The target was a HicB family antitoxin from an unclassified Boseongicola, or possibly one domain of it, belonging to a type II toxin-antitoxin system. Its site spanned strands, loops and neighboring helices, and the binder was an antibody Fv. A model predicted every structure and binding outcome described here; none was measured in an assay.

Target: MPDSFGYPAEITLDEDGRHVVTIPDFGWGATDGATLAEALAEARDLLRELIAGAMREARSLPDPSAPSGQQVLVVPPVQIALKAAFYEAFAGQACRGAASLASSASLRAKCGPC

Starting design: VH: DVQLQESGPSLVKPSQTLSLTCSVTGDSFRRSFWSWIRKFPGNRLEYMGYVGHKGRSSYNPSLKSRISITRDTSKNQYYLDLNSVTTEDTATYYCANWEAYYWGQGTLVTVSA VL: DIVLTQSPATLSVTPGNSVSLSCRASQSVNNSLHWYQQKSHESPRLLIKAASTLESGIPSRFSGSGSGTDFTLSINSVETEDFGMYFCQQSLTTLKTFGGGTKLEIK

Computed backbone of the complex, before any changes:
């Protein structure tokens, strides 16, 4: 419920009239759409891939910023949000020696400075 | 972690095409927009353009007649081709993500006879 | 095109003193203004995004302020590692533009 894994997105209209979307908290990744509705749909999929990629590489998910200015909150599909919640719970346990609950090598790389 | 590395010639003759490659490491290449930025002698920076994840490019209007930015997702590489160069194209060329938060180390390209 | 004018072009300072660098946009960019540092033989390094948000890992002596057309980068108690070039950059448009830079040098 409170942990939807939503992130503010920045939307910019390019010279060809397409809507370019980035998610600044991740520092990379971009997509676009011919309409705002298409761009927002692409942004949900972009966010899904950003979260999945971070988990695959055993990286911490960035803390979401509050939306500012013209930013729009983008919420990922529920399935990846549930996986992210589980991933973050395992990272906390792995840092305290709960590695037996985690079968993936990806969790070991996250036990840097907790 | 995104790392970018420029490669290509350091010397190009006037009227030729300047061609550079950026190699990107990490899982991020496919769903990103990738740009080229150059720094002239005298420290002026110019954002040259970008290529999107679907291969669509957009260019600085001052360069639009002679620039091409393309990508090859299977190689995790994207490219700059700048046609009909002059000595005024001498600069350090950087690859960067679209926001310009991550930069390669830069490569100096000199255009001279 | 959005032109960013940085001033002064060169700023000489004794370490320990504080400085402010100016960036002025030819039209409003709201808060879509970012600050970079570039030292000799290095790539640009993002310091401040969205006018005032300090990038992770950047010392707290750096701060940004302003909105619209007038922006300031402040460095409180300059350290020797702070000397180099500083650029502002706008992202209101998809094709970014940069200011001409301010060189911060030791007095």
């Amino acid at each position: 419920m409170p942990d939807s894994f939503g992130y503010p997105a920045e939307i910019t209209l390019d010279e060809d009239g397409r809507h370019v979307v980035t998610i600044p908290d991740f520092g990379w990744g971009a997509t676009d759409g011919a309409t705002l509705a298409e761009a927002l749909a692409e942004a949900r999929d972009l966010l899904r891939e950003l979260i999945a990629g971070a988990m695959r590489e055993a990286r911490s998910l960035p803390d979401p910023s509050a939306p500012s200015g013209q930013q729009v909150l983008v919420v990922p599909p529920v399935q990846i949000a549930l996986k992210a919640a589980f991933y973050e719970a395992f990272a906390g346990q792995a840092c305290r020696g709960a590695a037996s609950l985690a079968s993936s090598a990806s969790l070991r790389a996250k036990c840097g400075p907790c | 972690d995104v790392q970018l590395q420029e490669s290509g010639p350091s010397l190009v003759k006037p009227s030729q095409t300047l061609s550079l490659t950026c190699s990107v490491t990490g899982d991020s290449f496919r769903r990103s927009f990738w740009s080229w930025i150059r720094k002239f002698p005298g420290n002026r920076l110019e954002y040259m353009g970008y290529v999107g994840h679907k291969g669509r490019s957009s260019y600085n209007p001052s360069l639009k007649s002679r620039i091409s930015i393309t990508r090859d997702t299977s190689k995790n590489q994207y490219y700059l081709d700048l046609n009909s160069v002059t000595t005024e194209d001498t600069a350090t060329y950087y690859c960067a993500n679209w926001e310009a938060y991550y930069w390669g180390q830069g490569t100096l390209v000199t255009v001279s006879a | 095109d959005i032109v960013l004018t940085q001033s002064p072009a060169t700023l000489s300072v004794t370490p320990g003193n504080s400085v402010s660098l100016s960036c002025r946009a030819s039209q409003s960019v709201n808060n879509s203004l970012h600050w970079y540092q570039q030292k000799s033989h290095e790539s640009p390094r993002l310091l401040i995004k969205a006018a005032s948000t300090l990038e992770s890992g950047i010392p707290s002596r750096f701060s940004g302020s302003g909105s619209g057309t007038d922006f300031t980068l402040s460095i409180n108690s300059v350290e020797t590692e702070d000397f180099g070039m500083y650029f502002c950059q706008q992202s209101l448009t998809t094709l970014k533009t940069f200011g001409g830079g301010t060189k911060l040098e030791i007095k």

Numbering runs sequentially along each chain. Binder residues are marked heavy or light, and unmarked residues belong to the target. The baseline was the best design so far, and it changed only when a trial improved on it.

With heavy R31N present, the predicted hold on the target stayed about the same. The arginine had formed salt bridges with Glu42, Asp45 and Glu49. Asparagine gave these up but hydrogen-bonded to Glu49, retaining the packing against Leu46 and Glu49 and the main-chain bond to Ala30. Positive charge appeared dispensable here, despite the acidic surroundings.

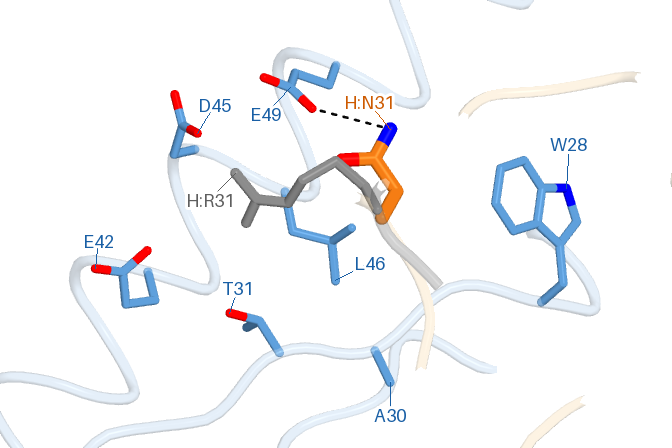
Heavy R31N near Ala30, Glu42, Asp45, Leu46 and Glu49, with the old side chain gray, the new one orange and target residues blue. Each close-up shows one of several predicted models, with close polar atoms joined by dashes; the description keeps to bonds found in a majority of the models.

The next trial examined heavy F33Y+Y50G, which diminished predicted binding and was discarded. Heavy Phe33 had rested against Val20, Ala30, Thr31 and Asp32; tyrosine kept only the Ala30 packing and hydrogen-bonded to Asp32. Glycine removed heavy Tyr50's faint contact with Asp14 and Val20. Poorer coverage of Val20 may have mattered, but neither mutation could be blamed individually.

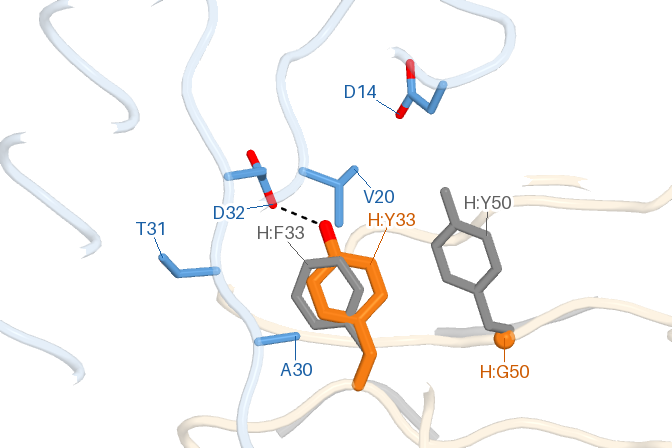
Heavy F33Y+Y50G with Asp14, Val20, Ala30, Thr31 and Asp32.

Relative to the baseline, heavy Y101D seemed to leave predicted complex formation unaffected. The tyrosine had lain against Gly27, which aspartate only grazed, and heavy Tyr102 lost contact with Trp28. The ring at heavy position 101 apparently contributed little.

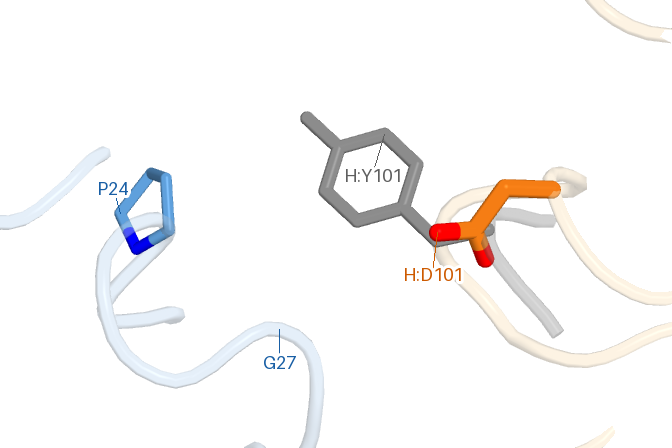
Heavy Y101D beside Pro24 and Gly27.

With heavy E99Q, the modelled grip tightened, and this design became the baseline. Glutamate had only skirted Thr22, Gly27, Trp28 and Gly29. Glutamine packed against Thr22 and Trp28 and hydrogen-bonded to the Gly29 backbone. A neutral amide is easier to bury than a carboxylate and can donate hydrogen bonds, which probably suited this uncharged patch.

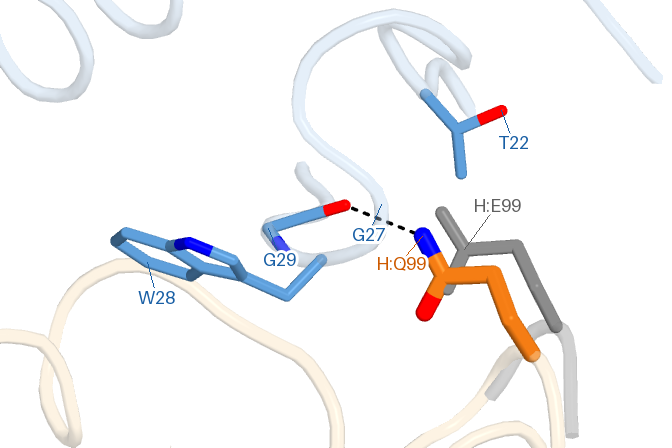
Heavy E99Q among Thr22, Gly27, Trp28 and Gly29.

Heavy V101 in place of tyrosine, the mutation Y101V, left predicted binding essentially unchanged. Valine scarcely reached Gly27, while heavy Gln99 now packed there. As with aspartate, losing the ring carried no evident cost.

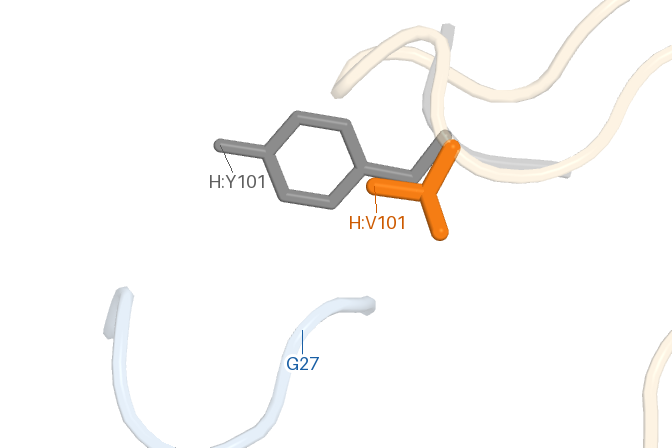
Heavy Y101V next to Gly27.

Heavy F33H seemed neither to favor nor to disfavor the modelled complex. Histidine lost phenylalanine's packing on Val20 and Asp32, stayed against Ala30 and Thr31, and hydrogen-bonded to Asp32 and the Thr31 backbone. Polar bonds may have compensated for the lost nonpolar contact.

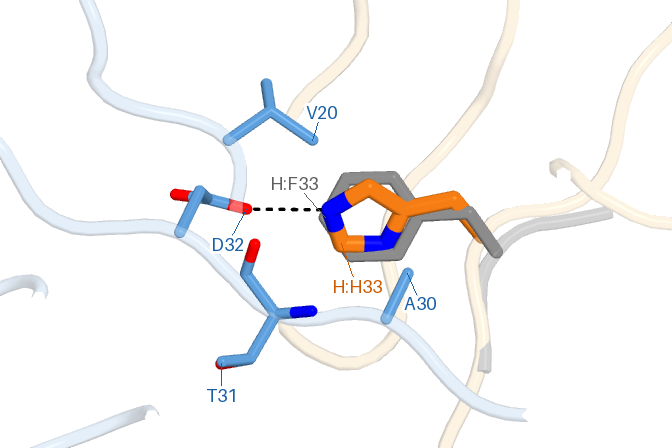
Heavy F33H with Val20, Ala30, Thr31 and Asp32.

When heavy S28Y was present, the computed hold remained similar. Both serine and tyrosine lay against Trp28, and tyrosine also hydrogen-bonded to Arg59. An exposed bond competes with water, which may explain why the extra reach brought no benefit.

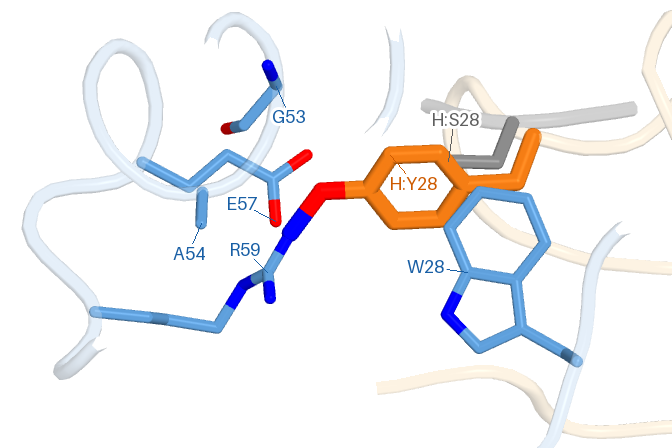
Heavy S28Y near Trp28, Glu57 and Arg59.

Heavy W98F was examined next; it enhanced predicted binding and was carried forward. Phenylalanine packed on Val20 and Thr22, just as tryptophan had, so the contacts did not explain the gain. The smaller ring may simply have fitted these strand residues more comfortably.

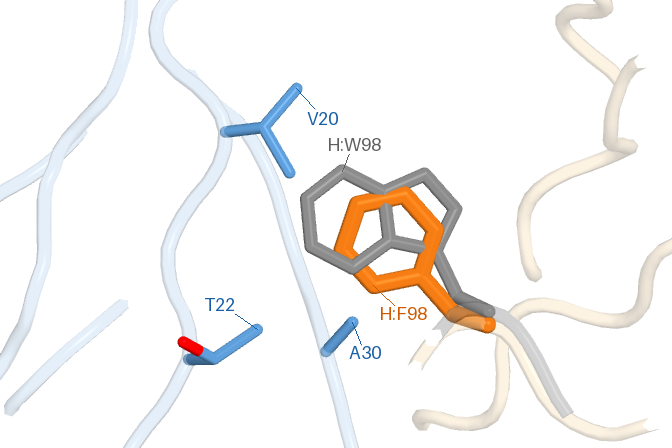
Heavy W98F against Val20, Thr22 and Ala30.

Compared with the new baseline, heavy H53T made little difference to predicted complex formation. Histidine had packed against Thr31 and hydrogen-bonded to it, whereas threonine only brushed Ala30 and Thr31. Heavy Ser58 gained a bond to Glu15, possibly offsetting the loss.

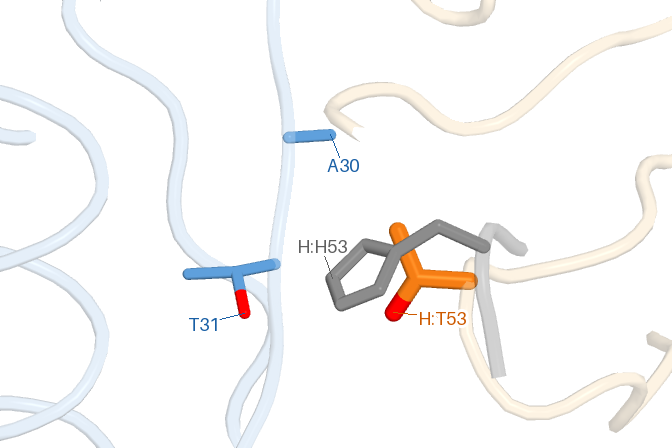
Heavy H53T beside Ala30 and Thr31.

With heavy Y59K in place, the predicted grip held steady. Tyrosine and lysine each made only glancing contact with Glu15, and no salt bridge formed there. The position was probably too peripheral for its charge to matter.

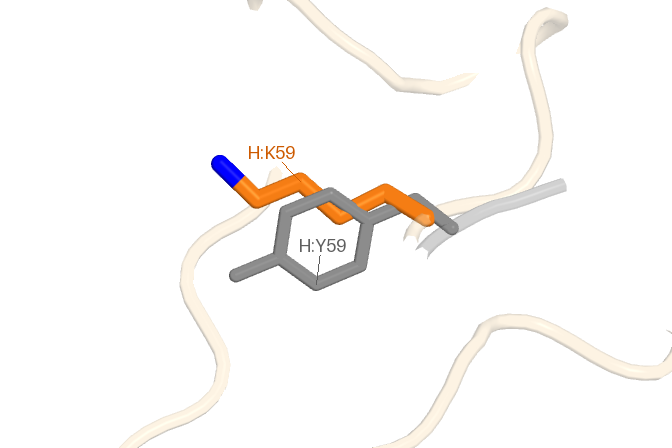
Heavy Y59K, with no target residue close enough to be drawn.

The trial of heavy S32D showed enhanced binding in the model, and the mutation joined the baseline. Serine had made marginal contact with Trp28 and Ala30. Aspartate packed on Trp28 and Gly29 and hydrogen-bonded to the Gly29 backbone, while light Lys49 gained a bond to the Pro24 backbone. Glycine leaves its main chain accessible, and a short hydrogen-bond acceptor plausibly took advantage of that, although some polar contacts elsewhere were lost.

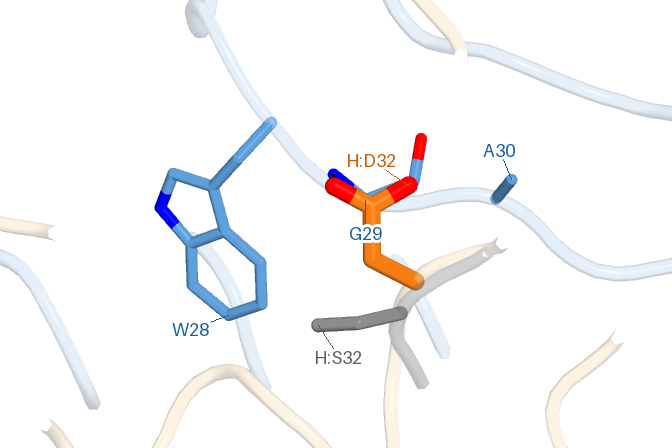
Heavy S32D with Trp28, Gly29 and Ala30.

Relative to that baseline, heavy R31L+Y101Q seemed to favor the predicted complex, and both mutations were kept. Leucine preserved the packing on Trp28, Leu46 and Glu49 and the main-chain bond to Ala30. It gave up arginine's salt bridge with Asp45 but also ended its proximity to the like-charged Arg48. Glutamine lay against Gly27, as tyrosine had. A nonpolar side chain may have suited Trp28 and Leu46, but neither mutation was tried alone, so the gain belonged to the pair.

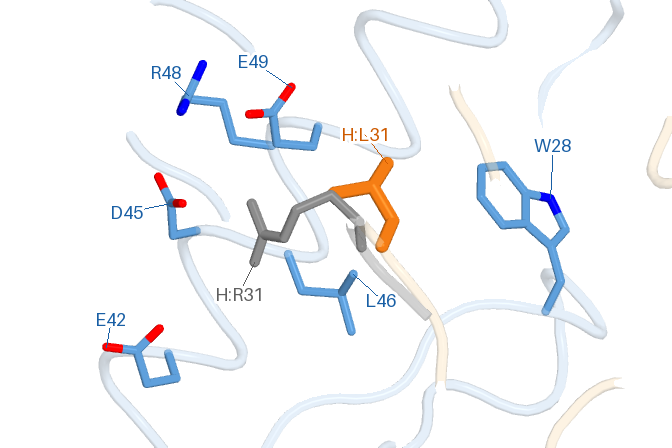
Heavy R31L near Trp28, Asp45, Leu46, Arg48 and Glu49.

With light L92S+T94Y, the expected hold on the target was about the same. Serine, like leucine, hardly reached Thr12. Light Thr94 had packed on Thr12, Asp14 and Val20; tyrosine packed on Asp14 and Glu15 and hydrogen-bonded to the latter. The pair appeared to trade one set of contacts for a comparable one.

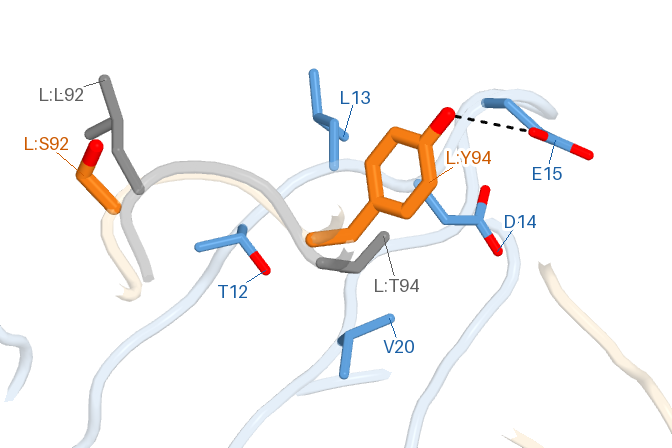
Light L92S+T94Y with Thr12, Asp14, Glu15 and Val20.

Heavy D27R was examined and left computed binding unaffected. Aspartate had been in slight contact with the target's Arg56. Arginine packed on Trp28 and Arg59, but it brought positive charges together, and heavy Ser28 lost its Trp28 contact. These effects may have cancelled.

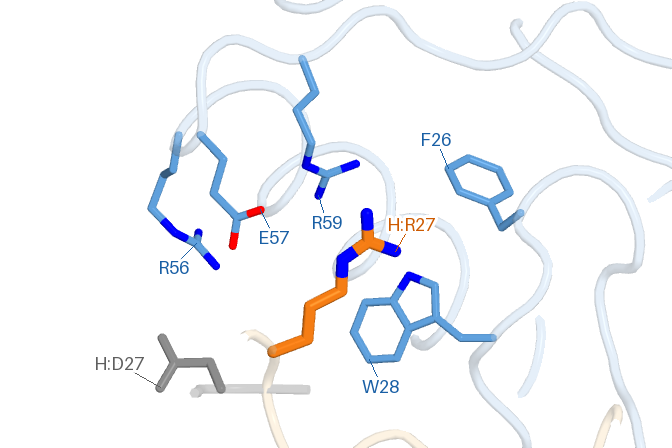
Heavy D27R near Trp28, Arg56, Glu57 and Arg59.

Against the baseline, light N30D seemed neutral for predicted complex formation. Asparagine had just grazed Gln70, and aspartate made no lasting contact, so there was probably little to lose.

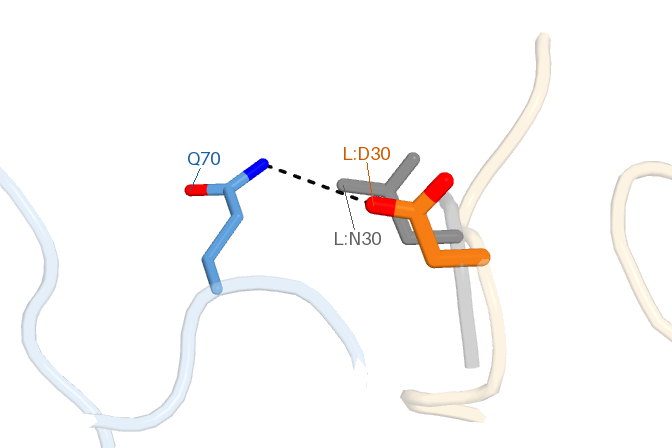
Light N30D near Gln70.

When heavy R30N was introduced, the modelled grip neither tightened nor loosened appreciably. Arginine had formed a salt bridge with Glu49 while sitting near the target's Arg56, and asparagine had no stable partner. Attraction and repulsion disappeared together, perhaps in rough balance.

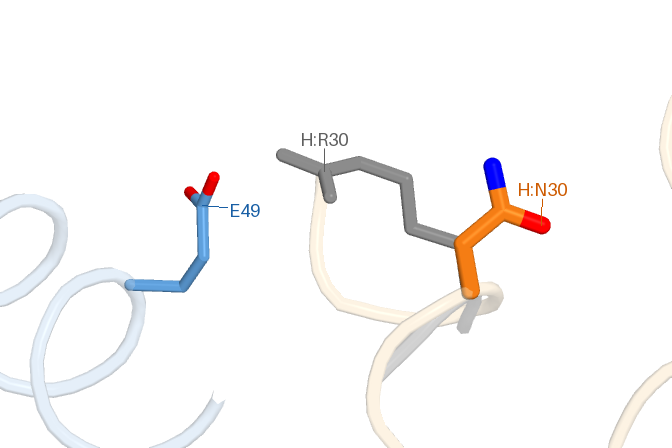
Heavy R30N near Glu49.

Heavy L31F had no clear effect on predicted binding. Phenylalanine retained leucine's packing on Trp28 and Glu49 and the main-chain bond to Ala30, but lost Leu46, and heavy Arg30 lost its salt bridge to Glu49. Extra bulk seemed tolerated without being useful.

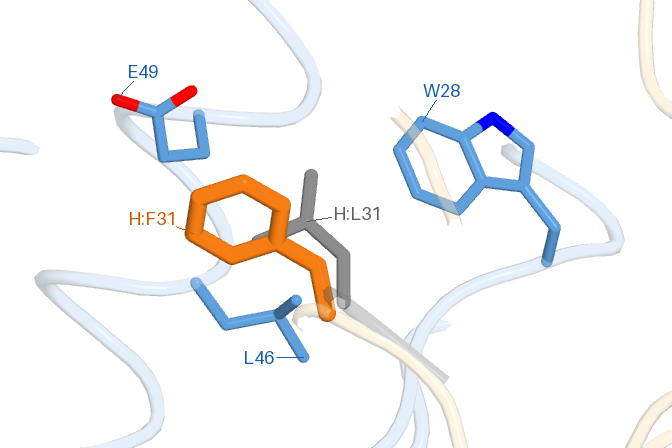
Heavy L31F with Trp28, Leu46 and Glu49.

Relative to the baseline, light K49R seemed to leave the predicted association unchanged. This framework lysine had hydrogen-bonded to the Pro24 backbone; arginine instead packed on Pro24 and formed a salt bridge with Asp25. Either basic residue apparently served.

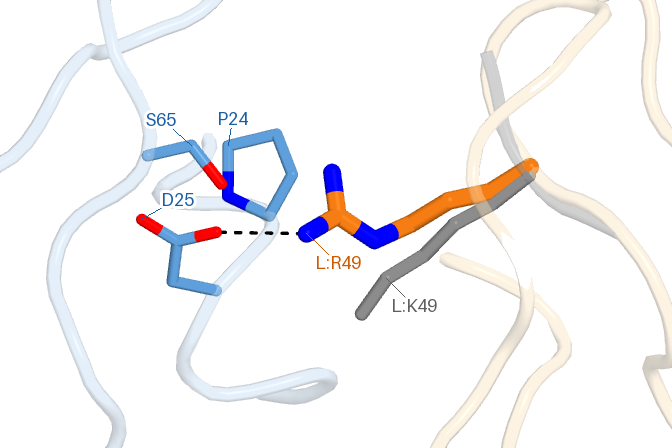
Light K49R beside Pro24 and Asp25.

The best design overall carried heavy R31L+S32D+W98F+E99Q+Y101Q with the original light chain. It was predicted to bind far better than the starting design, and its interface was modelled with confidence.

Final design: VH: DVQLQESGPSLVKPSQTLSLTCSVTGDSFRLDFWSWIRKFPGNRLEYMGYVGHKGRSSYNPSLKSRISITRDTSKNQYYLDLNSVTTEDTATYYCANFQAQYWGQGTLVTVSA VL: DIVLTQSPATLSVTPGNSVSLSCRASQSVNNSLHWYQQKSHESPRLLIKAASTLESGIPSRFSGSGSGTDFTLSINSVETEDFGMYFCQQSLTTLKTFGGGTKLEIK

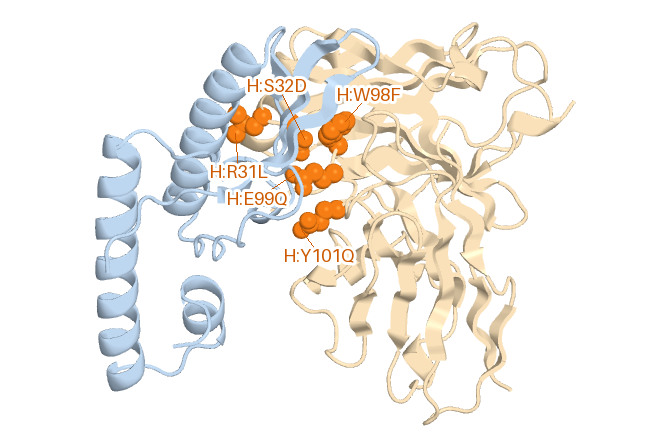
The whole final complex, with the target pale blue, the binder pale orange and side chains that differ from the start as orange spheres.

The predictions favored a binder that fitted closely against the target from Gly27 to Ala30 and covered Val20 and Thr22, mainly through heavy CDR-H1 and CDR-H3. They preferred neutral glutamine to glutamate at heavy position 99 and aspartate to serine at heavy 32, both bonding to the Gly29 backbone. At heavy 98, phenylalanine was preferred to tryptophan. Heavy 31 kept its main-chain bond to Ala30 with every side chain tried, and leucine there, against Trp28 and Leu46, was favored in combination with heavy Gln101. Heavy 33 accepted phenylalanine or histidine, while heavy Val2, Ser28 and Tyr102 added packing around Trp28.

The changes to avoid, on these predictions, were heavy F33Y+Y50G together and a return to negative charge at heavy 99. Adding bulk, salt bridges or side-chain hydrogen bonds around the rim brought no predicted gain; the model favored close packing and backbone hydrogen bonds at the center of the site.